# Antibody Fv variants against a CSD domain-containing protein

The target is a CSD domain-containing protein: MAAVTGKVKWFSNVKGYGFIEQEGGQDIFVHYSVIEGEGYKTLSEGDVVRFEIVQGEKGPQATKVVRESQAADQKS

The starting Fv, numbered sequentially along each chain, is: VH: EVQLVESGAEVKKPGSSVKVSCKASGYTSANYVMHWVRQAPGQGLEWMGGILLIIDTVYYAQKFQGRVTITADESTSTAYMELSSLRSEDTAVYYCAREPISTPPGMDVWGQGTTVTVSS VL: QSALTQPASVSGSLGQSVTISCTGTSSDVGRFEEFSWYQQHPGKAPNLMIYESNRASGVSNRFSGSKSGNTASLTISGLQAEDEADYYCSSLSPNMEVVFGGGTKLTVL

Predicted complex (target, then binder):
Amino acid sequence: MAAVTGKVKWFSNVKGYGFIEQEGGQDIFVHYSVIEGEGYKTLSEGDVVRFEIVQGEKGPQATKVVRESQAADQKS
Amino acid sequence: EVQLVESGAEVKKPGSSVKVSCKASGYTSANYVMHWVRQAPGQGLEWMGGILLIIDTVYYAQKFQGRVTITADESTSTAYMELSSLRSEDTAVYYCAREPISTPPGMDVWGQGTTVTVSS
Amino acid sequence: QSALTQPASVSGSLGQSVTISCTGTSSDVGRFEEFSWYQQHPGKAPNLMIYESNRASGVSNRFSGSKSGNTASLTISGLQAEDEADYYCSSLSPNMEVVFGGGTKLTVL
Repeated sequence: MAAVTGKVKWFSNVKGYGFIEQEGGQDIFVHYSVIEGEGYKTLSEGDVVRFEIVQGEKGPQATKVVRESQAADQKS
Repeated sequence: EVQLVESGAEVKKPGSSVKVSCKASGYTSANYVMHWVRQAPGQGLEWMGGILLIIDTVYYAQKFQGRVTITADESTSTAYMELSSLRSEDTAVYYCAREPISTPPGMDVWGQGTTVTVSS
Repeated sequence: QSALTQPASVSGSLGQSVTISCTGTSSDVGRFEEFSWYQQHPGKAPNLMIYESNRASGVSNRFSGSKSGNTASLTISGLQAEDEADYYCSSLSPNMEVVFGGGTKLTVL
């Protein structure tokens, strides 16, 4: 599937999951285990991410999630 | 309306295991955590663990790690909690409780409770 | 022994207000977040009343919740006889464990 871009709606570092919002689309579940990169895998509200959507039997989920910019980078 | 119906009361010997089921109705998605919470006679609520159904990820309270197994069968909309190596202090009412992962959160639907009695 | 401390009991007269506190212990475990409140009548399952400062569906506006630091508060105004129950706070610990307070028995005089 082609990668898409979205903004992190919310992500709980304690729970290890959250949702990514898409323009014109439904919110997509994201779990920390699919966040690419090293170290502790977290996201913050407003982060811009690139990801793929997997349509599983339990509903759509994000995979191959890469943070492209942080919310702080977007304030300016 | 969402309802959670638990399996019937059980009487168990020390050292054995018990498996409690929790069947959900009215669900159309896996966007919730099914929690297991117990309450010994005259005592407060104690969280045992939960399963995040969308990805089948299980969280266990450290106190129960190694004795509790939480599973789910999506085809029957049923979650299970199995507690092994039972002791008399495991005598309690065992609840399943649903927490949506979308807004609003909180354990908003509870099963009726399953009484488990462990006696020699 | 719970990491969330509640008073064992509180009481209030019909029509009065009461507040039940729930305080997380200060420790190296980090912050307690996502406080919620449950009401339990004898022989019944708990019932969600408050998540953070929001009332659950169908809950009277006599119930309100607030938080300051590691202390959550449940306030019940206009006390009625049916408010007599056990009340539990709950919070999420830093290691994904749900923690319940020890419970508070509310007596309506």

Every structure here is modelled, and every verdict on binding is a prediction drawn from that model, not a measurement.

## Heavy-chain L52W+D56E

Heavy-chain Leu52 rests against target Tyr17, and heavy-chain Asp56 forms a salt bridge with target Lys58. Would L52W+D56E count as an affinity-maturing change?

No, predicted affinity stays about flat. Both larger side chains keep their partners. Heavy-chain Ile54 trades its contacts with target Gln61 for one with Lys58, which heavy-chain Ala30 releases. The starting design remains the current lead.

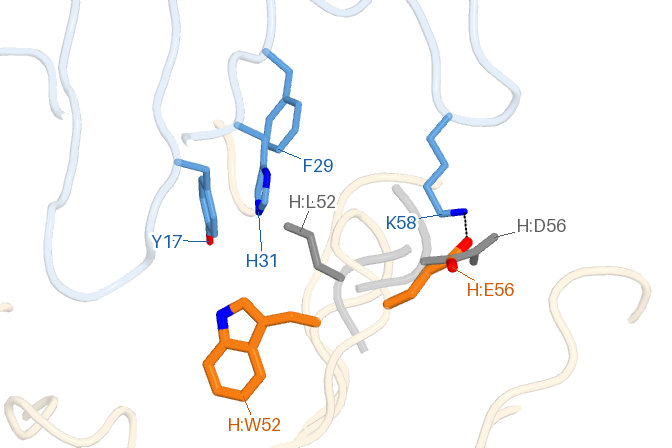
Heavy-chain L52W+D56E, with old side chains gray, new ones orange, and target Tyr17, Phe29, His31 and Lys58 blue. Here and below, any dashes link polar atoms that lie close in one sampled model; a bond that most other predictions lack is treated as absent in the text.

## Heavy-chain S102T + light-chain E97N

Neither heavy-chain Ser102 nor light-chain Glu97, each in its chain's CDR3, touches the target steadily. Is binding lost with S102T+E97N?

No, predicted binding improves, and this becomes the current lead. Thr102 meets target Phe19, and heavy-chain Tyr59 hydrogen-bonds to target His31, although light-chain Met96 stops packing against target Val14. Threonine's extra methyl plausibly suits the aromatic ring, but either mutation could be responsible.

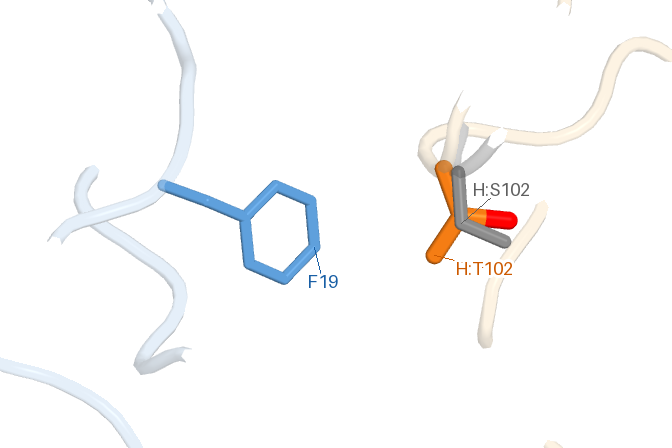
Heavy-chain S102T beside target Phe19.

## Heavy-chain I101L+T102L

In CDR-H3, Ile101 lies across target Tyr17, Phe19 and Phe29, while Thr102 touches that same Phe19. Does I101L+T102L gain or lose affinity relative to the current lead?

It loses predicted affinity and is set aside. The leucines keep the same partners, and heavy-chain Leu52 even adds target Phe29, so the contacts do not explain the decline. Perhaps β-branched side chains, which fork next to the backbone, fit this loop better.

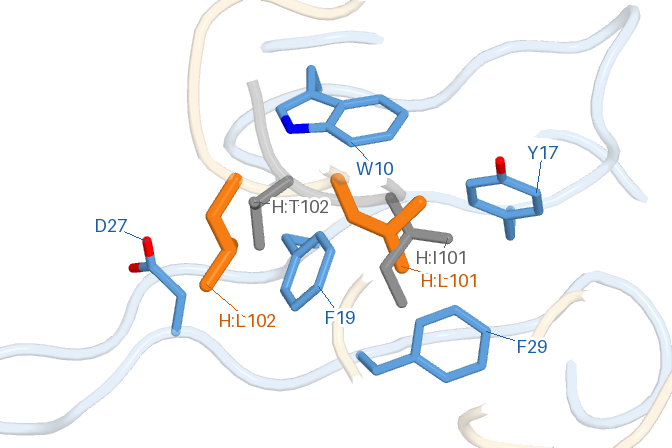
Heavy-chain I101L+T102L with target Trp10, Tyr17, Phe19, Asp27 and Phe29.

## Heavy-chain I54V+D56E

In CDR-H2, Ile54 contacts target Phe29 and Gln61, with a backbone hydrogen bond to the latter, and heavy-chain Asp56 pairs with target Lys58. Is I54V+D56E a better binder than the current lead?

No, it is predicted to be poorer, and is dropped. The packing partners and salt bridge survive, but the hydrogen bond goes. The first trial also carries D56E and loses that bond without penalty, which casts suspicion on the smaller valine without isolating it.

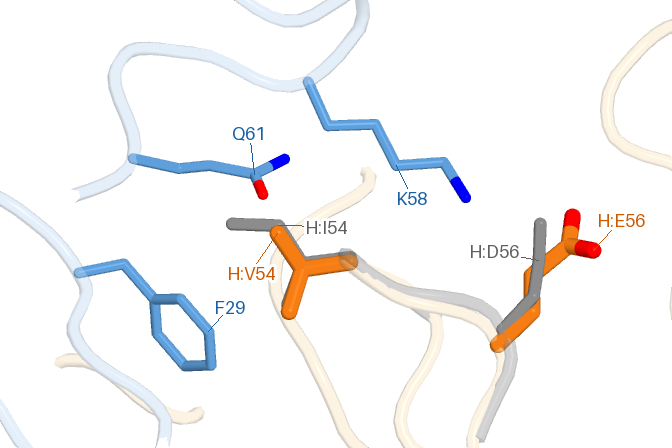
Heavy-chain I54V+D56E with target Phe29, Lys58 and Gln61.

## Heavy-chain L53Q+I54S

Heavy-chain Leu53 makes a backbone hydrogen bond to target Lys58, and heavy-chain Ile54 sits against target Phe29 and Gln61. Is L53Q+I54S going to bind worse?

Yes, far worse in the prediction, so the current lead stands. The model finds no reliable way to seat this variant, leaving no contacts to interpret. Making two adjacent hydrophobic residues polar may strip CDR-H2 of the surface it presents to the target's aromatic rings.

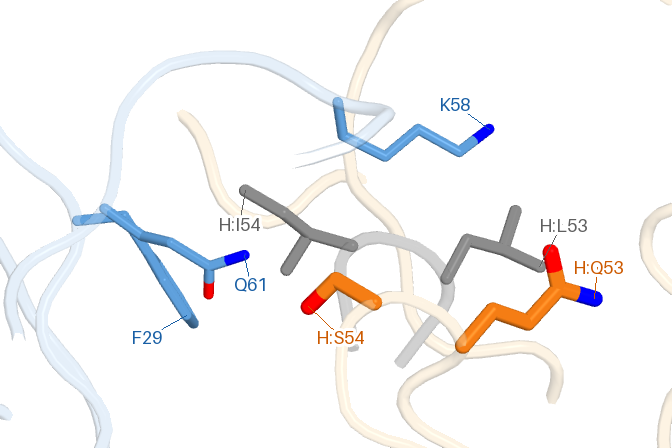
Heavy-chain L53Q+I54S with target Phe29, Lys58 and Gln61.

## Light-chain M96Q

Met96, in CDR-L3, leans on target Lys15 and shares a backbone-to-backbone hydrogen bond with target Val14. Would M96Q mature affinity?

No, computed affinity is roughly level, and methionine stays. Gln96 makes no lasting contact, and the bond from heavy-chain Tyr59 to target His31 also disappears. These interactions therefore seem dispensable here.

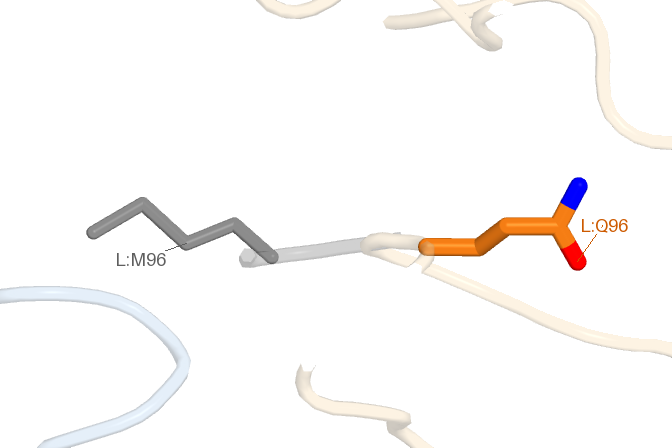
Light-chain M96Q, with the old binder laid onto the new pose and no target residue close enough to draw.

## Heavy-chain I101F+T102Y

Heavy-chain Ile101 touches target Tyr17, Phe19 and Phe29, sharing Phe19 with heavy-chain Thr102. Is binding lost when I101F+T102Y makes both positions aromatic?

Yes, predicted binding declines, and neither mutation is kept. Phe101 adds target Trp10 to its partners and heavy-chain Leu52 reaches target Phe29, but heavy-chain Tyr102 holds no steady contact. The rings may be too bulky to settle together: touching more residues need not mean fitting better.

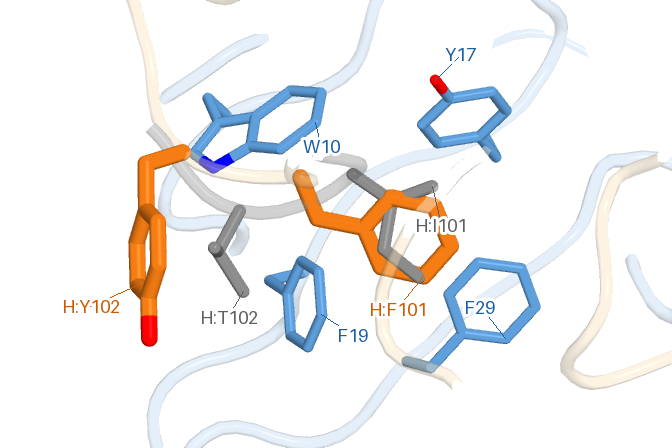
Heavy-chain I101F+T102Y with target Trp10, Tyr17, Phe19 and Phe29.

## Heavy-chain A30G+L52M

Ala30 in CDR-H1 contacts target Lys58, and Leu52 in CDR-H2 contacts target Tyr17. Does A30G+L52M gain affinity or lose it?

It loses affinity in the model, leaving the current lead unchanged. Met52 spans target Tyr17 and Phe29, while heavy-chain Gly30 only grazes target Lys58. Both replacements are more flexible and may cost more to order on binding, but their effects cannot be separated.

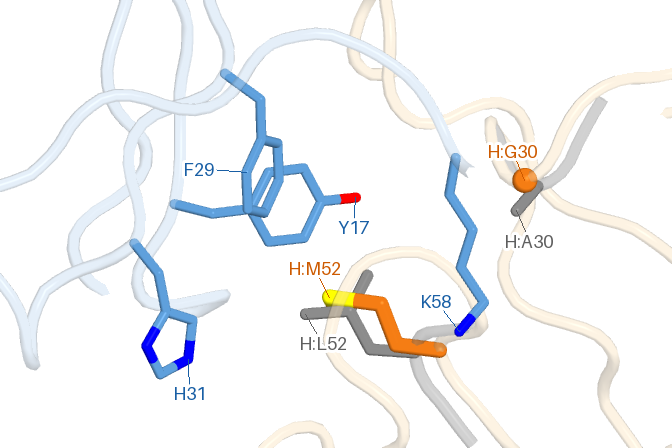
Heavy-chain A30G+L52M with target Tyr17, Phe29, His31 and Lys58.

## Heavy-chain A30S + light-chain F35Y

Heavy-chain Ala30 sits against target Lys58, whereas light-chain Phe35, in CDR-L1, has no stable target partner. Does adding a hydroxyl to each, through A30S+F35Y, make a better binder?

No, it is predicted to be on par with the current lead, which stays. Ser30 keeps the lysine contact and Tyr35 gains none, so both hydroxyls appear merely tolerated.

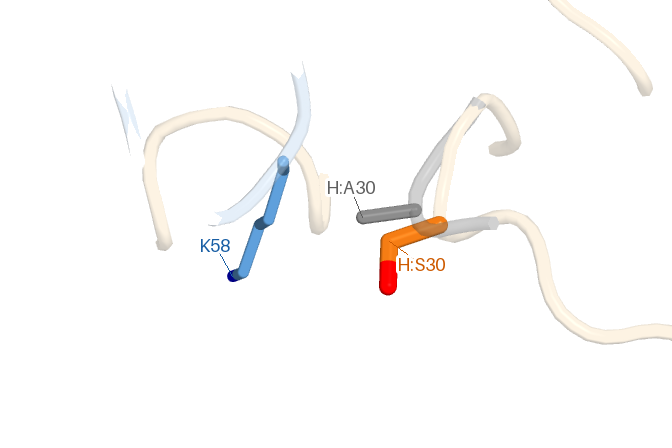
Heavy-chain A30S beside target Lys58.

## Heavy-chain I55V + light-chain S93H

In the current lead, heavy-chain Ile55 rests on target His31, and light-chain Ser93 just brushes target Val14. Will I55V+S93H bind worse?

No, it is expected to bind about equally, and is not carried forward. Both replacements keep those contacts, and light-chain Asn95 gains a backbone hydrogen bond with target Val14. Valine seems large enough to reach the target's histidine.

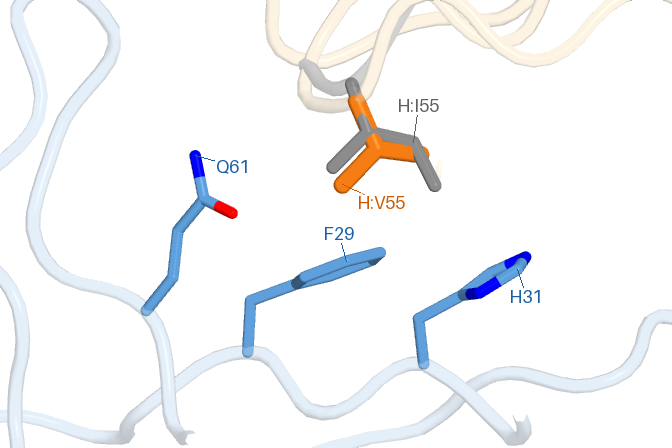
Heavy-chain I55V with target Phe29, His31 and Gln61.

## Light-chain E33Y

Glu33, in CDR-L1, lies against target Val14. Would E33Y, exchanging a charge for a ring, be affinity-maturing?

No, predicted affinity hardly moves, and glutamate stays. Tyr33 still touches target Val14, and light-chain Met96 resumes packing there. The contact apparently depends little on charge.

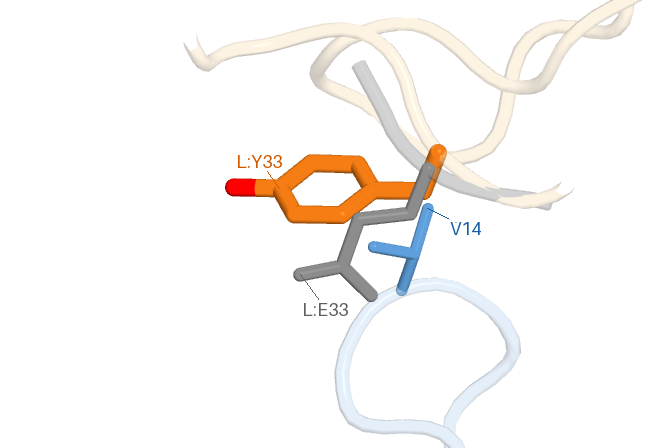
Light-chain E33Y beside target Val14.

## Heavy-chain V33A

Val33, in CDR-H1, only skims target Tyr17. Is any binding lost with V33A?

Yes, modelled binding falls, so alanine is rejected. Ala33 has no steady contact with the target. Even a marginal residue may fill useful space or support neighbouring loops.

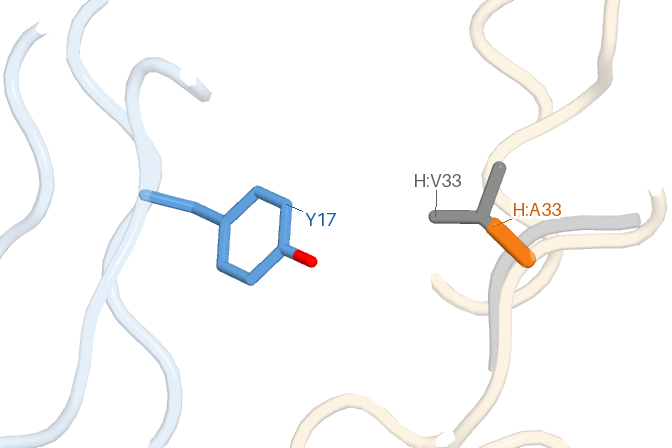
Heavy-chain V33A with target Tyr17.

## Heavy-chain L52I

Heavy-chain Leu52 presses against target Tyr17, and L52I simply moves its branch point. Does the variant gain or lose affinity?

It loses predicted affinity, and leucine stays. Ile52 still touches target Tyr17, so the contacts offer no explanation. Since the larger tryptophan is tolerated alongside D56E, shape may matter more than size here.

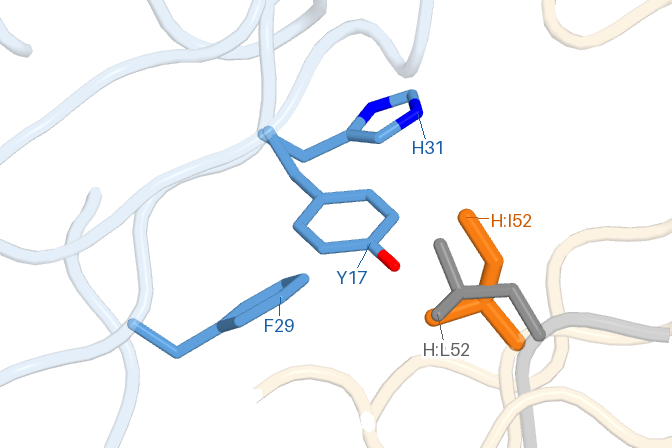
Heavy-chain L52I with target Tyr17, Phe29 and His31.

## Heavy-chain V33L

Heavy-chain Val33 makes only glancing contact with target Tyr17. Is the longer V33L version a better binder than the current lead?

Yes, it is predicted to be better, and becomes the current lead. Leu33 itself still only skims the ring. The new contacts are elsewhere: light-chain Glu34 and Pro94 meet target Val14, and light-chain Tyr51 hydrogen-bonds to target Lys15. The rising order of alanine, valine and leucine suggests that bulk here helps seat the Fv.

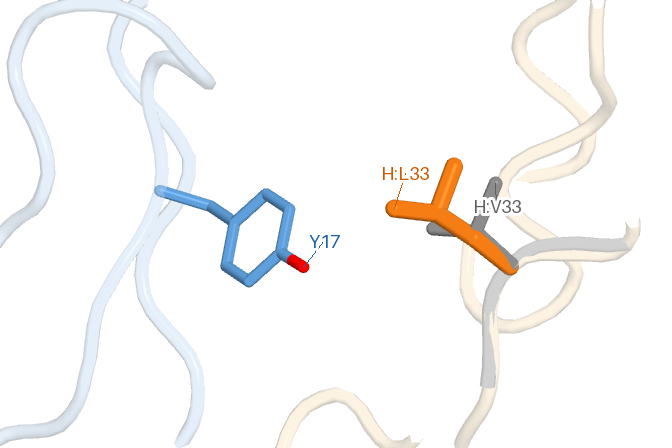
Heavy-chain V33L with target Tyr17.

## Heavy-chain M34I + light-chain N95I

Met34 in CDR-H1 has no steady target contact, while Asn95 in CDR-L3 shares a backbone hydrogen bond with target Val14. Is M34I+N95I going to bind worse?

No, it is predicted to bind better, and both mutations are kept. Light-chain Ile95 gives up the hydrogen bond and nestles against target Tyr32 and Tyr40, whose rings suit a nonpolar side chain. That is a plausible cause, although heavy-chain Ile34, still without a target contact, could contribute indirectly.

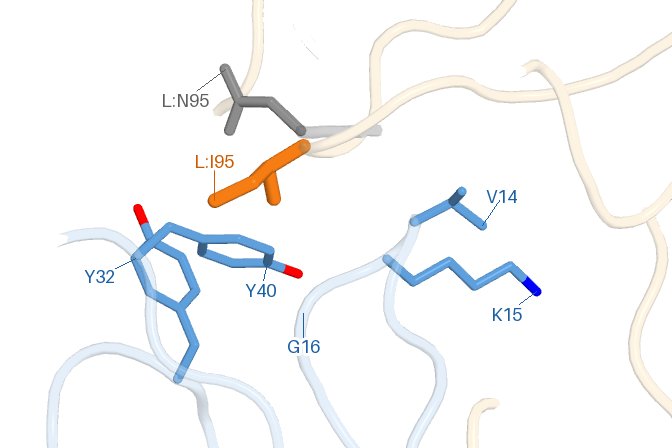
Light-chain N95I with target Val14, Lys15, Gly16, Tyr32 and Tyr40.

## What this target wants from a binder

The best design combines heavy-chain V33L+M34I+S102T with light-chain N95I+E97N, and is predicted to bind far better than the start.

Its sequence is: VH: EVQLVESGAEVKKPGSSVKVSCKASGYTSANYLIHWVRQAPGQGLEWMGGILLIIDTVYYAQKFQGRVTITADESTSTAYMELSSLRSEDTAVYYCAREPITTPPGMDVWGQGTTVTVSS VL: QSALTQPASVSGSLGQSVTISCTGTSSDVGRFEEFSWYQQHPGKAPNLMIYESNRASGVSNRFSGSKSGNTASLTISGLQAEDEADYYCSSLSPIMNVVFGGGTKLTVL

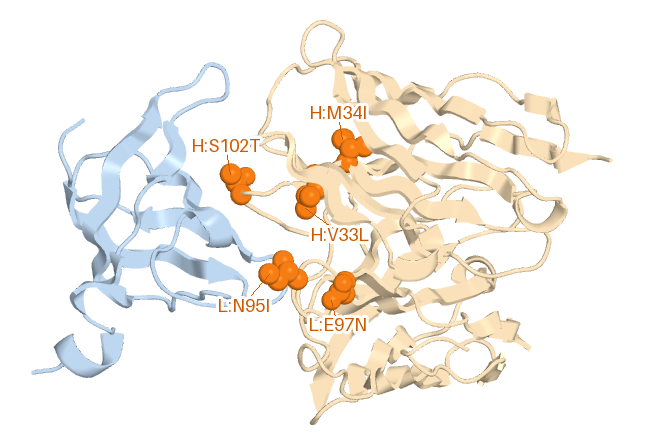
The final complex, with the target pale blue, the binder pale orange, and side chains that differ from the start as orange spheres.

The predictions favor closely fitted aliphatic side chains over target Tyr17, Phe19 and Phe29. Heavy-chain Leu52, Ile54 and Ile101 supply them, together with the small, branched Thr102. Heavy-chain Leu33, the one improvement tested alone, joins them against target Tyr17 in the final model. Light-chain Ile95 covers a second aromatic patch at target Tyr32 and Tyr40.

Around these patches, the favored designs keep acids opposite the target's lysines: heavy-chain Asp56 faces target Lys58, while heavy-chain Glu99 and light-chain Glu34 face target Lys15. No trial removes those charges, so their worth is untested. Light-chain positions 33, 35, 93 and 96 and heavy-chain position 55 tolerate the replacements tried.

On the heavy chain, the predictions argue against shrinking position 33 or placing isoleucine at 52. Paired mutations also warn against two leucines or two aromatics at 101 and 102, I54V+D56E, A30G+L52M and, above all, polar residues at both 53 and 54.